Researcher: The target is a DUF4252 domain-containing protein from Sphingobium.

Target sequence: MQLTQIGLFVIGTLALVSCVQPQDDPANPPRLGQWHDRMMLTSIRLNDRALKEEEVPPQLRKIFDKFNKDDRYCGEPHPRDRGEMQALLNEKFARCELEQLTSEGAHVQVLVRCRPSGEQDDVLVTARGNGSLGPNYVTFDVDAIARVTEETGGNYLLVASGRREIIRTGDC

Starting minibinder sequence: MSEEFDWEEFEKLVKELSLIELLALSLQGMIYLAQDLYSGVEDEEGMEFAEFVFSEKFIKKLAEAAEKSKKKK

Structure prediction before any mutation:
């Protein structure tokens, strides 16, 4: 007795599995070359007001300046897929989760959410990133958001914005 | 081009920071994490910084600062 009536709807399933993992466009990856990699913190806002330079202590400005990177190297940027991102978080950032990763052509959206221990749920830090990539560029804009709710009724919403530009400038 | 980061001095500084200052450091670390997650271009020192601001030690200080902010009001 043949079960030919049990049609194989497996073809759609395989296609869905292959297409459901949003990731970089493999047809247009960054190429091997000389790269100029700049990273900078562009603004900090507290409750929708941009902090002025004098409101940032000098010691913190030194830290922010240290991590405003401007590097040049020969290499091949290797944007991560979802599995690689999740593996990094599981290994080194156990309190962080990759909540969203979507990809449409050269554009990528990422949402990462981090919590302190479950005993301190009133502090939440998230990052929403929007990126673009191609053979000669990887760019990524991030808004990182920290929300703290005080028991006495106050709320803090701090938003820091950053931009990374990784631009190919030539051959190695 | 890159200067070696003094982690001992940084940890002492963290003990003196206000809630808003600690949050700003958390956001810098989050920006590094998100950008490294996406780009795949590793920066060992930046990732160490991100790991620190999401460590139990740092998050505990952040929570303590949040509690102090509540009591002063």
């Amino acid at each position: 007795m043949q079960l030919t009536q049990i049609g194989l709807f497996v073809i759609g399933t395989l296609a869905l599995v292959s297409c459901v993992q949003p990731q970089d466009d493999p047809a247009n990856p960054p190429r091997l070359g000389q790269w100029h990699d700049r990273m900078m913190l562009t603004s900090i806002r507290l409750n929708d007001r941009a902090l002025k330079e004098e409101e940032v202590p000098p010691q913190l400005r030194k830290i922010f300046d240290k991590f405003n990177k401007d590097d040049r190297y020969c290499g091949e940027p290797h944007p991560r897929d979802r599995g690689e991102m999740q593996a990094l978080l599981n290994e080194k950032f156990a309190r962080c989760e990759l909540e969203q990763l979507t990809s449409e052509g050269a554009h990528v959206q990422v949402l990462v959410r981090c919590r302190p221990s479950g005993e301190q749920d009133d502090v939440l830090v998230t990052a929403r990133g929007n990126g673009s990539l191609g053979p000669n560029y990887v760019t990524f804009d991030v808004d990182a958001i920290a929300r703290v709710t005080e028991e006495t009724g106050g709320n803090y919403l701090l938003v820091a914005s950053g931009r990374r530009e990784i631009i190919r400038t030539g051959d190695c | 081009m890159s200067e070696e980061f003094d982690w001992e001095e940084f940890e002492k500084l963290v003990k003196e920071l206000s809630l808003i200052e600690l949050l700003a450091l958390s956001l810098q670390g989050m920006i590094y994490l998100a950008q490294d997650l996406y780009s795949g271009v590793e920066d060992e020192e930046g990732m160490e910084f991100a790991e620190f601001v999401f460590s139990e030690k740092f998050i505990k200080k952040l929570a303590e600062a949040a509690e102090k902010s509540k009591k002063k009001k």

Modeller: All structures and binding outcomes here are computed predictions, not measurements.

Researcher: What comes of changing the binder's Met1 to Leu and Val41 to Ile, both in loops?

Modeller: The design ranks about the same, so the start remains our reference. Position 1 has no lasting target contact either way. Ile41 still touches the target's Pro77 and Ile166, but loses Tyr73 and a backbone hydrogen bond to Arg164.

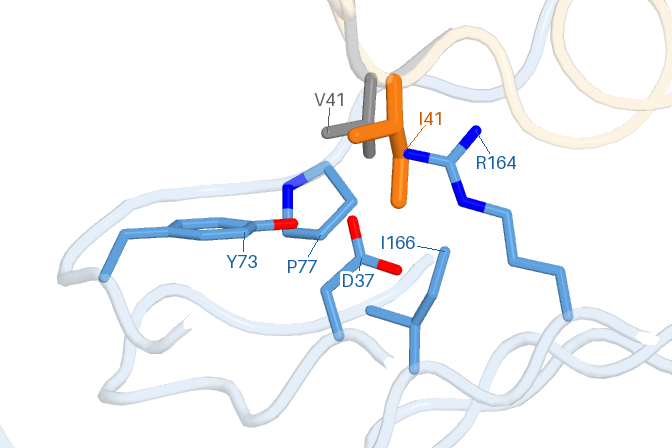
Val41 to Ile, with the old side chain gray, the new one orange, and target residues including Pro77 and Ile166 blue. Dashes in these pictures mark polar contacts in a single prediction; the text counts only contacts that most of the models share.

Researcher: And Leu27 to Val with Ile31 to Asn, in helix 2?

Modeller: Predicted binding is stronger, and this becomes the reference. The smaller Val27 keeps most of leucine's contacts on the target's strands, including Ala144, Ala146 and Leu158. Asn31 trades some packing for a hydrogen bond to the backbone of target Ala160. Pairing an amide with that backbone may help, but neither change is tested alone.

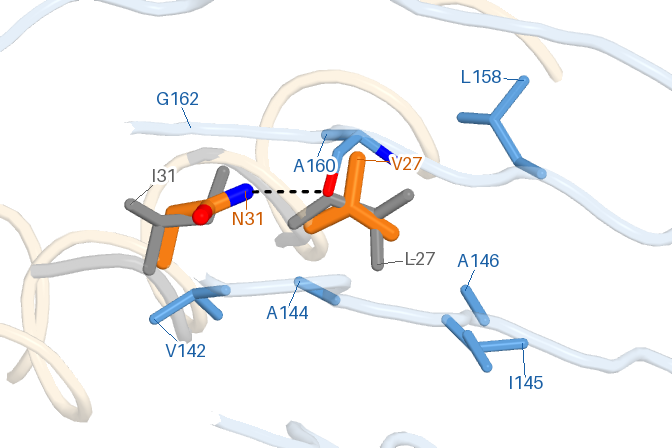
Leu27 to Val and Ile31 to Asn, with target Val142, Ala144, Leu158 and Ala160.

Researcher: What about Phe49 to Trp and Ala50 to Ser, in helix 3?

Modeller: That ranks far worse, with no reliable placement of the binder. In the reference, Phe49 rests against the target's Ile63 and Phe67, and Ala50 against its Phe93. Extra bulk or a polar hydroxyl might disturb these hydrophobic contacts.

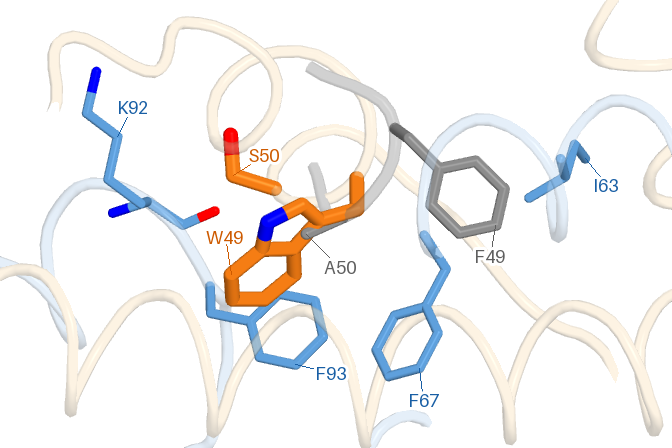
Phe49 to Trp and Ala50 to Ser, with target Ile63, Phe67 and Phe93.

Researcher: How do Glu21 to Asp and Ala34 to Arg fare in helix 2?

Modeller: Predicted binding is far weaker, and the new arrangement is uncertain. Glu21 normally lies against target Pro57 and Leu60, and Ala34 against target Val142. A long, charged arginine may not fit that nonpolar spot, though shortening residue 21 could also matter.

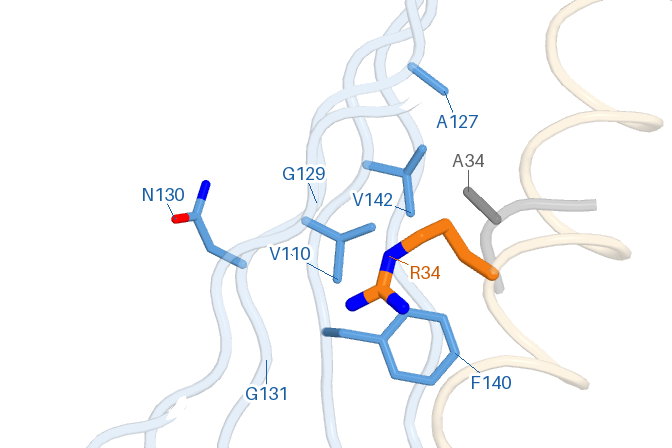
Ala34 to Arg, with target Val110, Phe140 and Val142.

Researcher: And Leu62 to Val, in helix 4?

Modeller: The ranking is essentially unchanged, so leucine stays. Both side chains touch target Val123, which suggests that a shorter hydrophobic group is enough here.

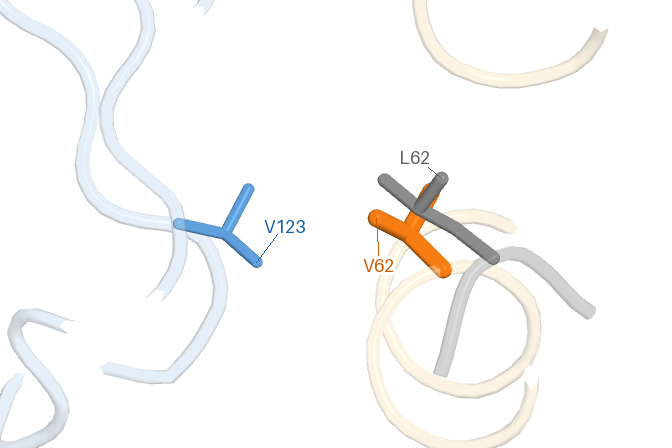
Leu62 to Val beside target Val123.

Researcher: What happens with Leu37 to Tyr in helix 2 and Phe54 to Tyr in helix 3?

Modeller: The pair ranks far worse. Leu37 nestles against the target's helical Met85, Leu88 and Leu89, whereas Tyr37 only grazes its loop at Pro79 and Arg80. Binder Tyr38 also loses its backbone hydrogen bond with that arginine. Tyr54 retains target Phe93 and Cys114, so position 37 is the likelier cause, though it isn't isolated.

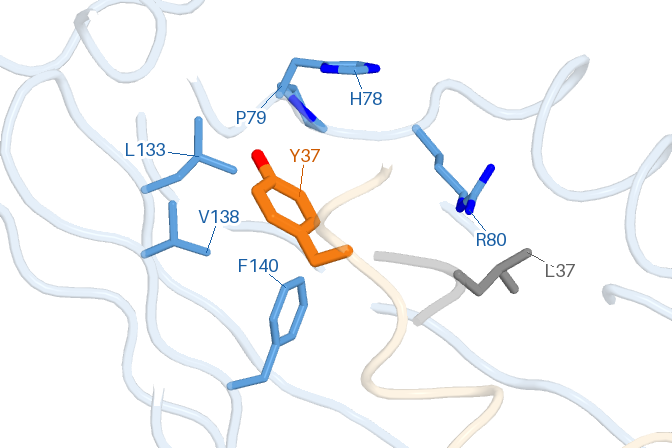
Leu37 to Tyr near target Pro79 and Arg80, with the old binder overlaid on the new pose.

Researcher: What does Gln35 to Asp do in helix 2?

Modeller: It weakens predicted binding. Glutamine reaches the target's Met39, Phe140, Val142 and Arg164, while the shorter aspartate loses Phe140 and Val142. Reduced reach and a charge beside hydrophobic residues are plausible reasons.

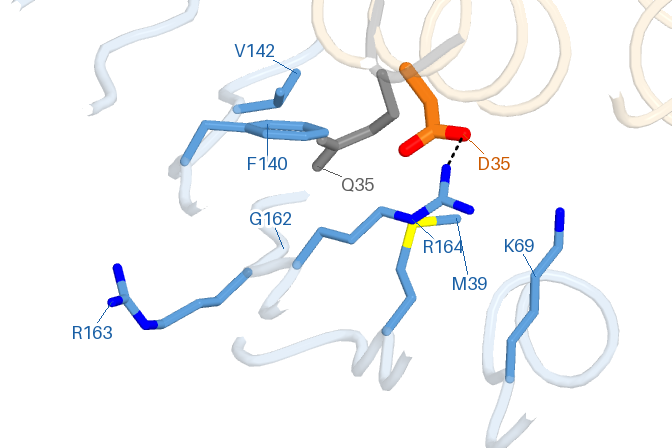
Gln35 to Asp, with target Met39, Phe140, Val142 and Arg164.

Researcher: And Glu21 to Met in helix 2, with Ala63 to Ile in helix 4?

Modeller: This ranks far worse and yields no trustworthy bound structure. In the reference, Glu21 touches target Pro57 and Leu60, while Ala63 has no consistent partner. Those contacts don't explain the drop.

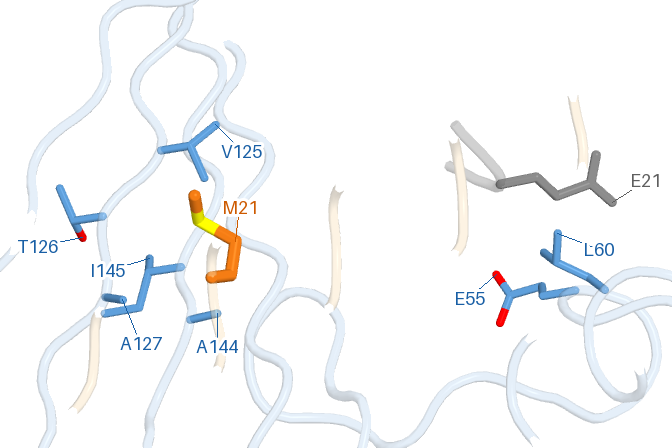
Glu21 to Met overlaid on the earlier design's pose, with target residues including Glu55 and Leu60.

Researcher: How about Tyr38 to Met, in helix 2?

Modeller: Predicted binding is stronger, making this the new reference. Tyr38 contacts the target's Met85, Val108, Val138 and Phe140, with a backbone hydrogen bond to Arg80. Met38 keeps Phe140 and exchanges the rest for Val110 and Gly129. A flexible, nonpolar chain may fit these strands better than a rigid ring, even with that hydrogen bond gone.

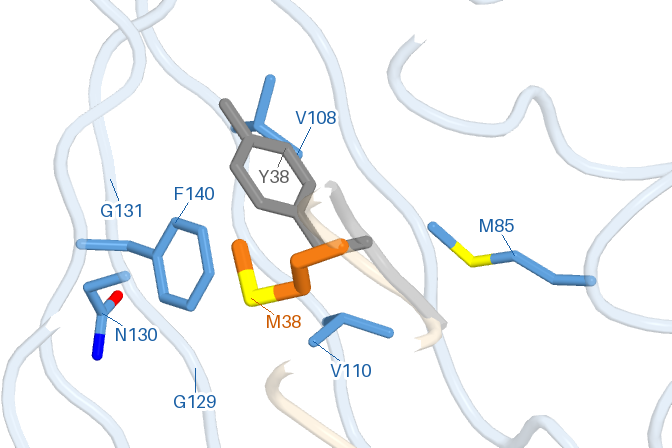
Tyr38 to Met, with target Val110, Gly129 and Phe140.

Researcher: What about Gln35 to Met, in the same helix?

Modeller: It ranks about level with the reference and isn't kept. Methionine retains glutamine's partners and adds target Phe67, Gly162 and Arg163. Losses elsewhere may offset that, as binder Met30 leaves target Ala144 and binder Phe49 leaves target Phe67.

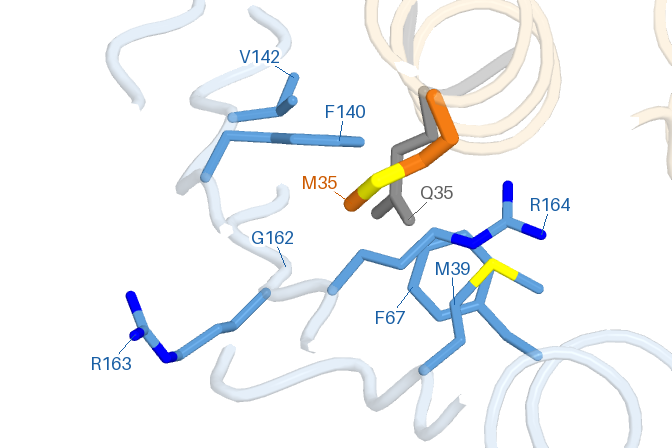
Gln35 to Met, with target Met39, Phe67, Gly162 and Arg163.

Researcher: And Ile59 to Asp, in helix 4?

Modeller: Predicted binding hardly moves, so the reference stands. Ile59 leans on target Arg95 and Pro116. Asp59 forms a salt bridge with that arginine and touches target Pro116 and Ser117. The cost of taking water away from the charges may cancel their attraction.

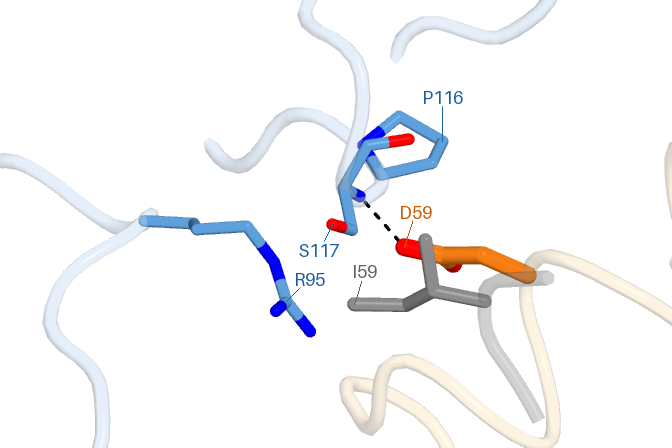
Ile59 to Asp, with target Arg95, Pro116 and Ser117.

Researcher: What follows from Glu42 to Arg in a loop and Ala50 to Glu in helix 3?

Modeller: The design ranks far worse, and its position on the target is unresolved. Glu42 has no stable contact in the reference, whereas Ala50 sits against target Phe93. Both designs that make position 50 larger and more polar fare badly, which suggests a tight hydrophobic fit, but each carries another change.

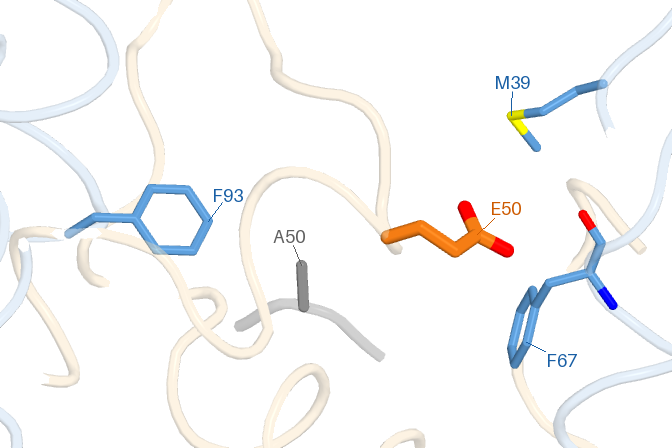
Ala50 to Glu overlaid on the earlier design's pose, with target Met39, Phe67 and Phe93.

Researcher: And Gln35 to Arg with Leu37 to His, in helix 2?

Modeller: Binding is predicted to be far weaker, with no dependable structure to inspect. Arginine could bring positive charge near target Arg164, and histidine could spoil leucine's hydrophobic contact with target Met85 and Leu88. Either or both may be responsible.

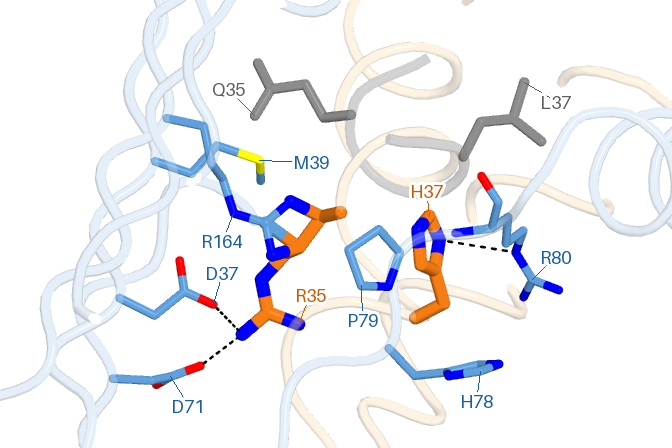
Gln35 to Arg and Leu37 to His, with target Met39, Pro79, Arg80 and Arg164.

Researcher: What about Gln35 to Met in helix 2 together with Ile59 to Met in helix 4?

Modeller: This ranks better, and both changes enter the reference. Met35 again extends to target Phe67, Gly162 and Arg163. Met59 keeps target Arg95 and Pro116 and adds Arg115, perhaps by lying along the arginines' nonpolar stems. Since Met35 alone makes little difference, Met59 appears to tip the balance, either by itself or in combination.

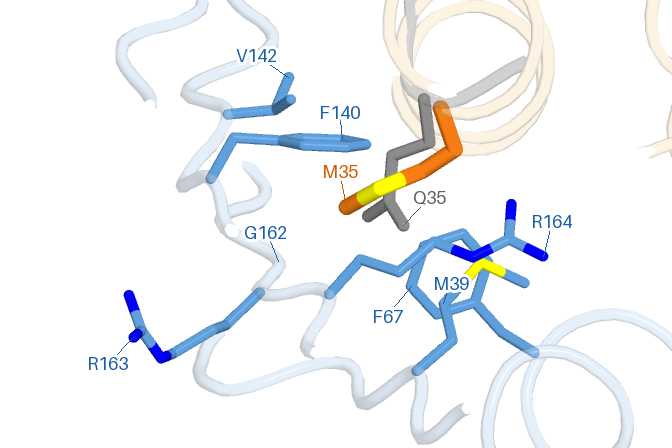
Gln35 to Met, with target Phe67, Phe140, Val142 and Arg164.

Researcher: And Leu19 to Ser in helix 2, with Ala63 to Arg in helix 4?

Modeller: Predicted binding is far weaker, so neither is kept. Leu19 covers target Val148 and Tyr156, while Ser19 makes no lasting contact. Ala63 only brushes target Pro116, whereas Arg63 gains a hydrogen bond to target Ser117 and a salt bridge with Asp122. Binder Phe5 and Phe10 also lose contacts. Lost hydrophobic packing may outweigh the polar gains, though the changes aren't separated.

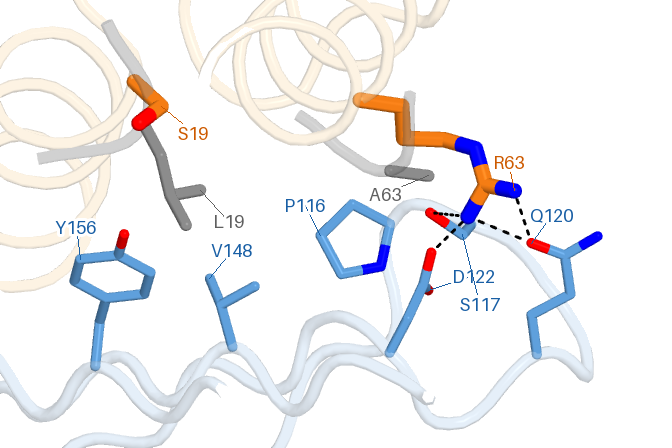
Leu19 to Ser and Ala63 to Arg, with target Ser117, Asp122, Val148 and Tyr156.

Researcher: Which design is best overall?

Modeller: The one combining Leu27 to Val, Ile31 to Asn, Gln35 to Met, Tyr38 to Met and Ile59 to Met. It ranks far better than the start, and its interface is predicted with confidence.

Final sequence: MSEEFDWEEFEKLVKELSLIELLALSVQGMNYLAMDLMSGVEDEEGMEFAEFVFSEKFMKKLAEAAEKSKKKK

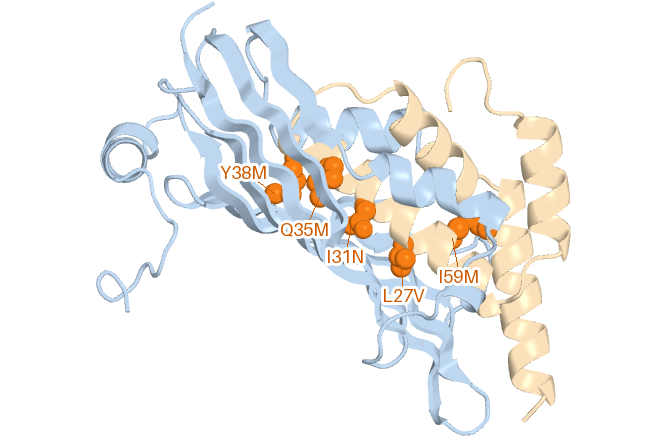
The final complex, with the target pale blue, the binder pale orange, and side chains that differ from the start as orange spheres.

Researcher: So what does this target want from a binder?

Modeller: The predictions favor a largely hydrophobic helix 2 laid against the target's strands. On the binder, that means nonpolar Leu19, Leu23, Val27 and Met30, a small Ala34 and a flexible Met38, with Asn31 offering a hydrogen bond to the target's backbone. Position 35 suits a long, uncharged chain such as methionine or glutamine.

Around that core, binder Leu37 meets the target helix bearing Leu88, binder Ala50 and Phe54 meet target Phe93, and binder Met59 lies against the target's loop arginines. Binder Asp36, Asp43, Glu45, Glu56 and Lys70 supply salt bridges, though their value is untested.

The predictions disfavor aspartate at 35. Less certainly, because the changes come in pairs, they argue against serine at 19, replacing Glu21, arginine at 34 or 35, polar rings at 37, and enlarging 49 or 50. Designs adding salt bridges at 59 or 63 rank no better, so preserving close hydrophobic fit appears to matter more than adding charge pairs.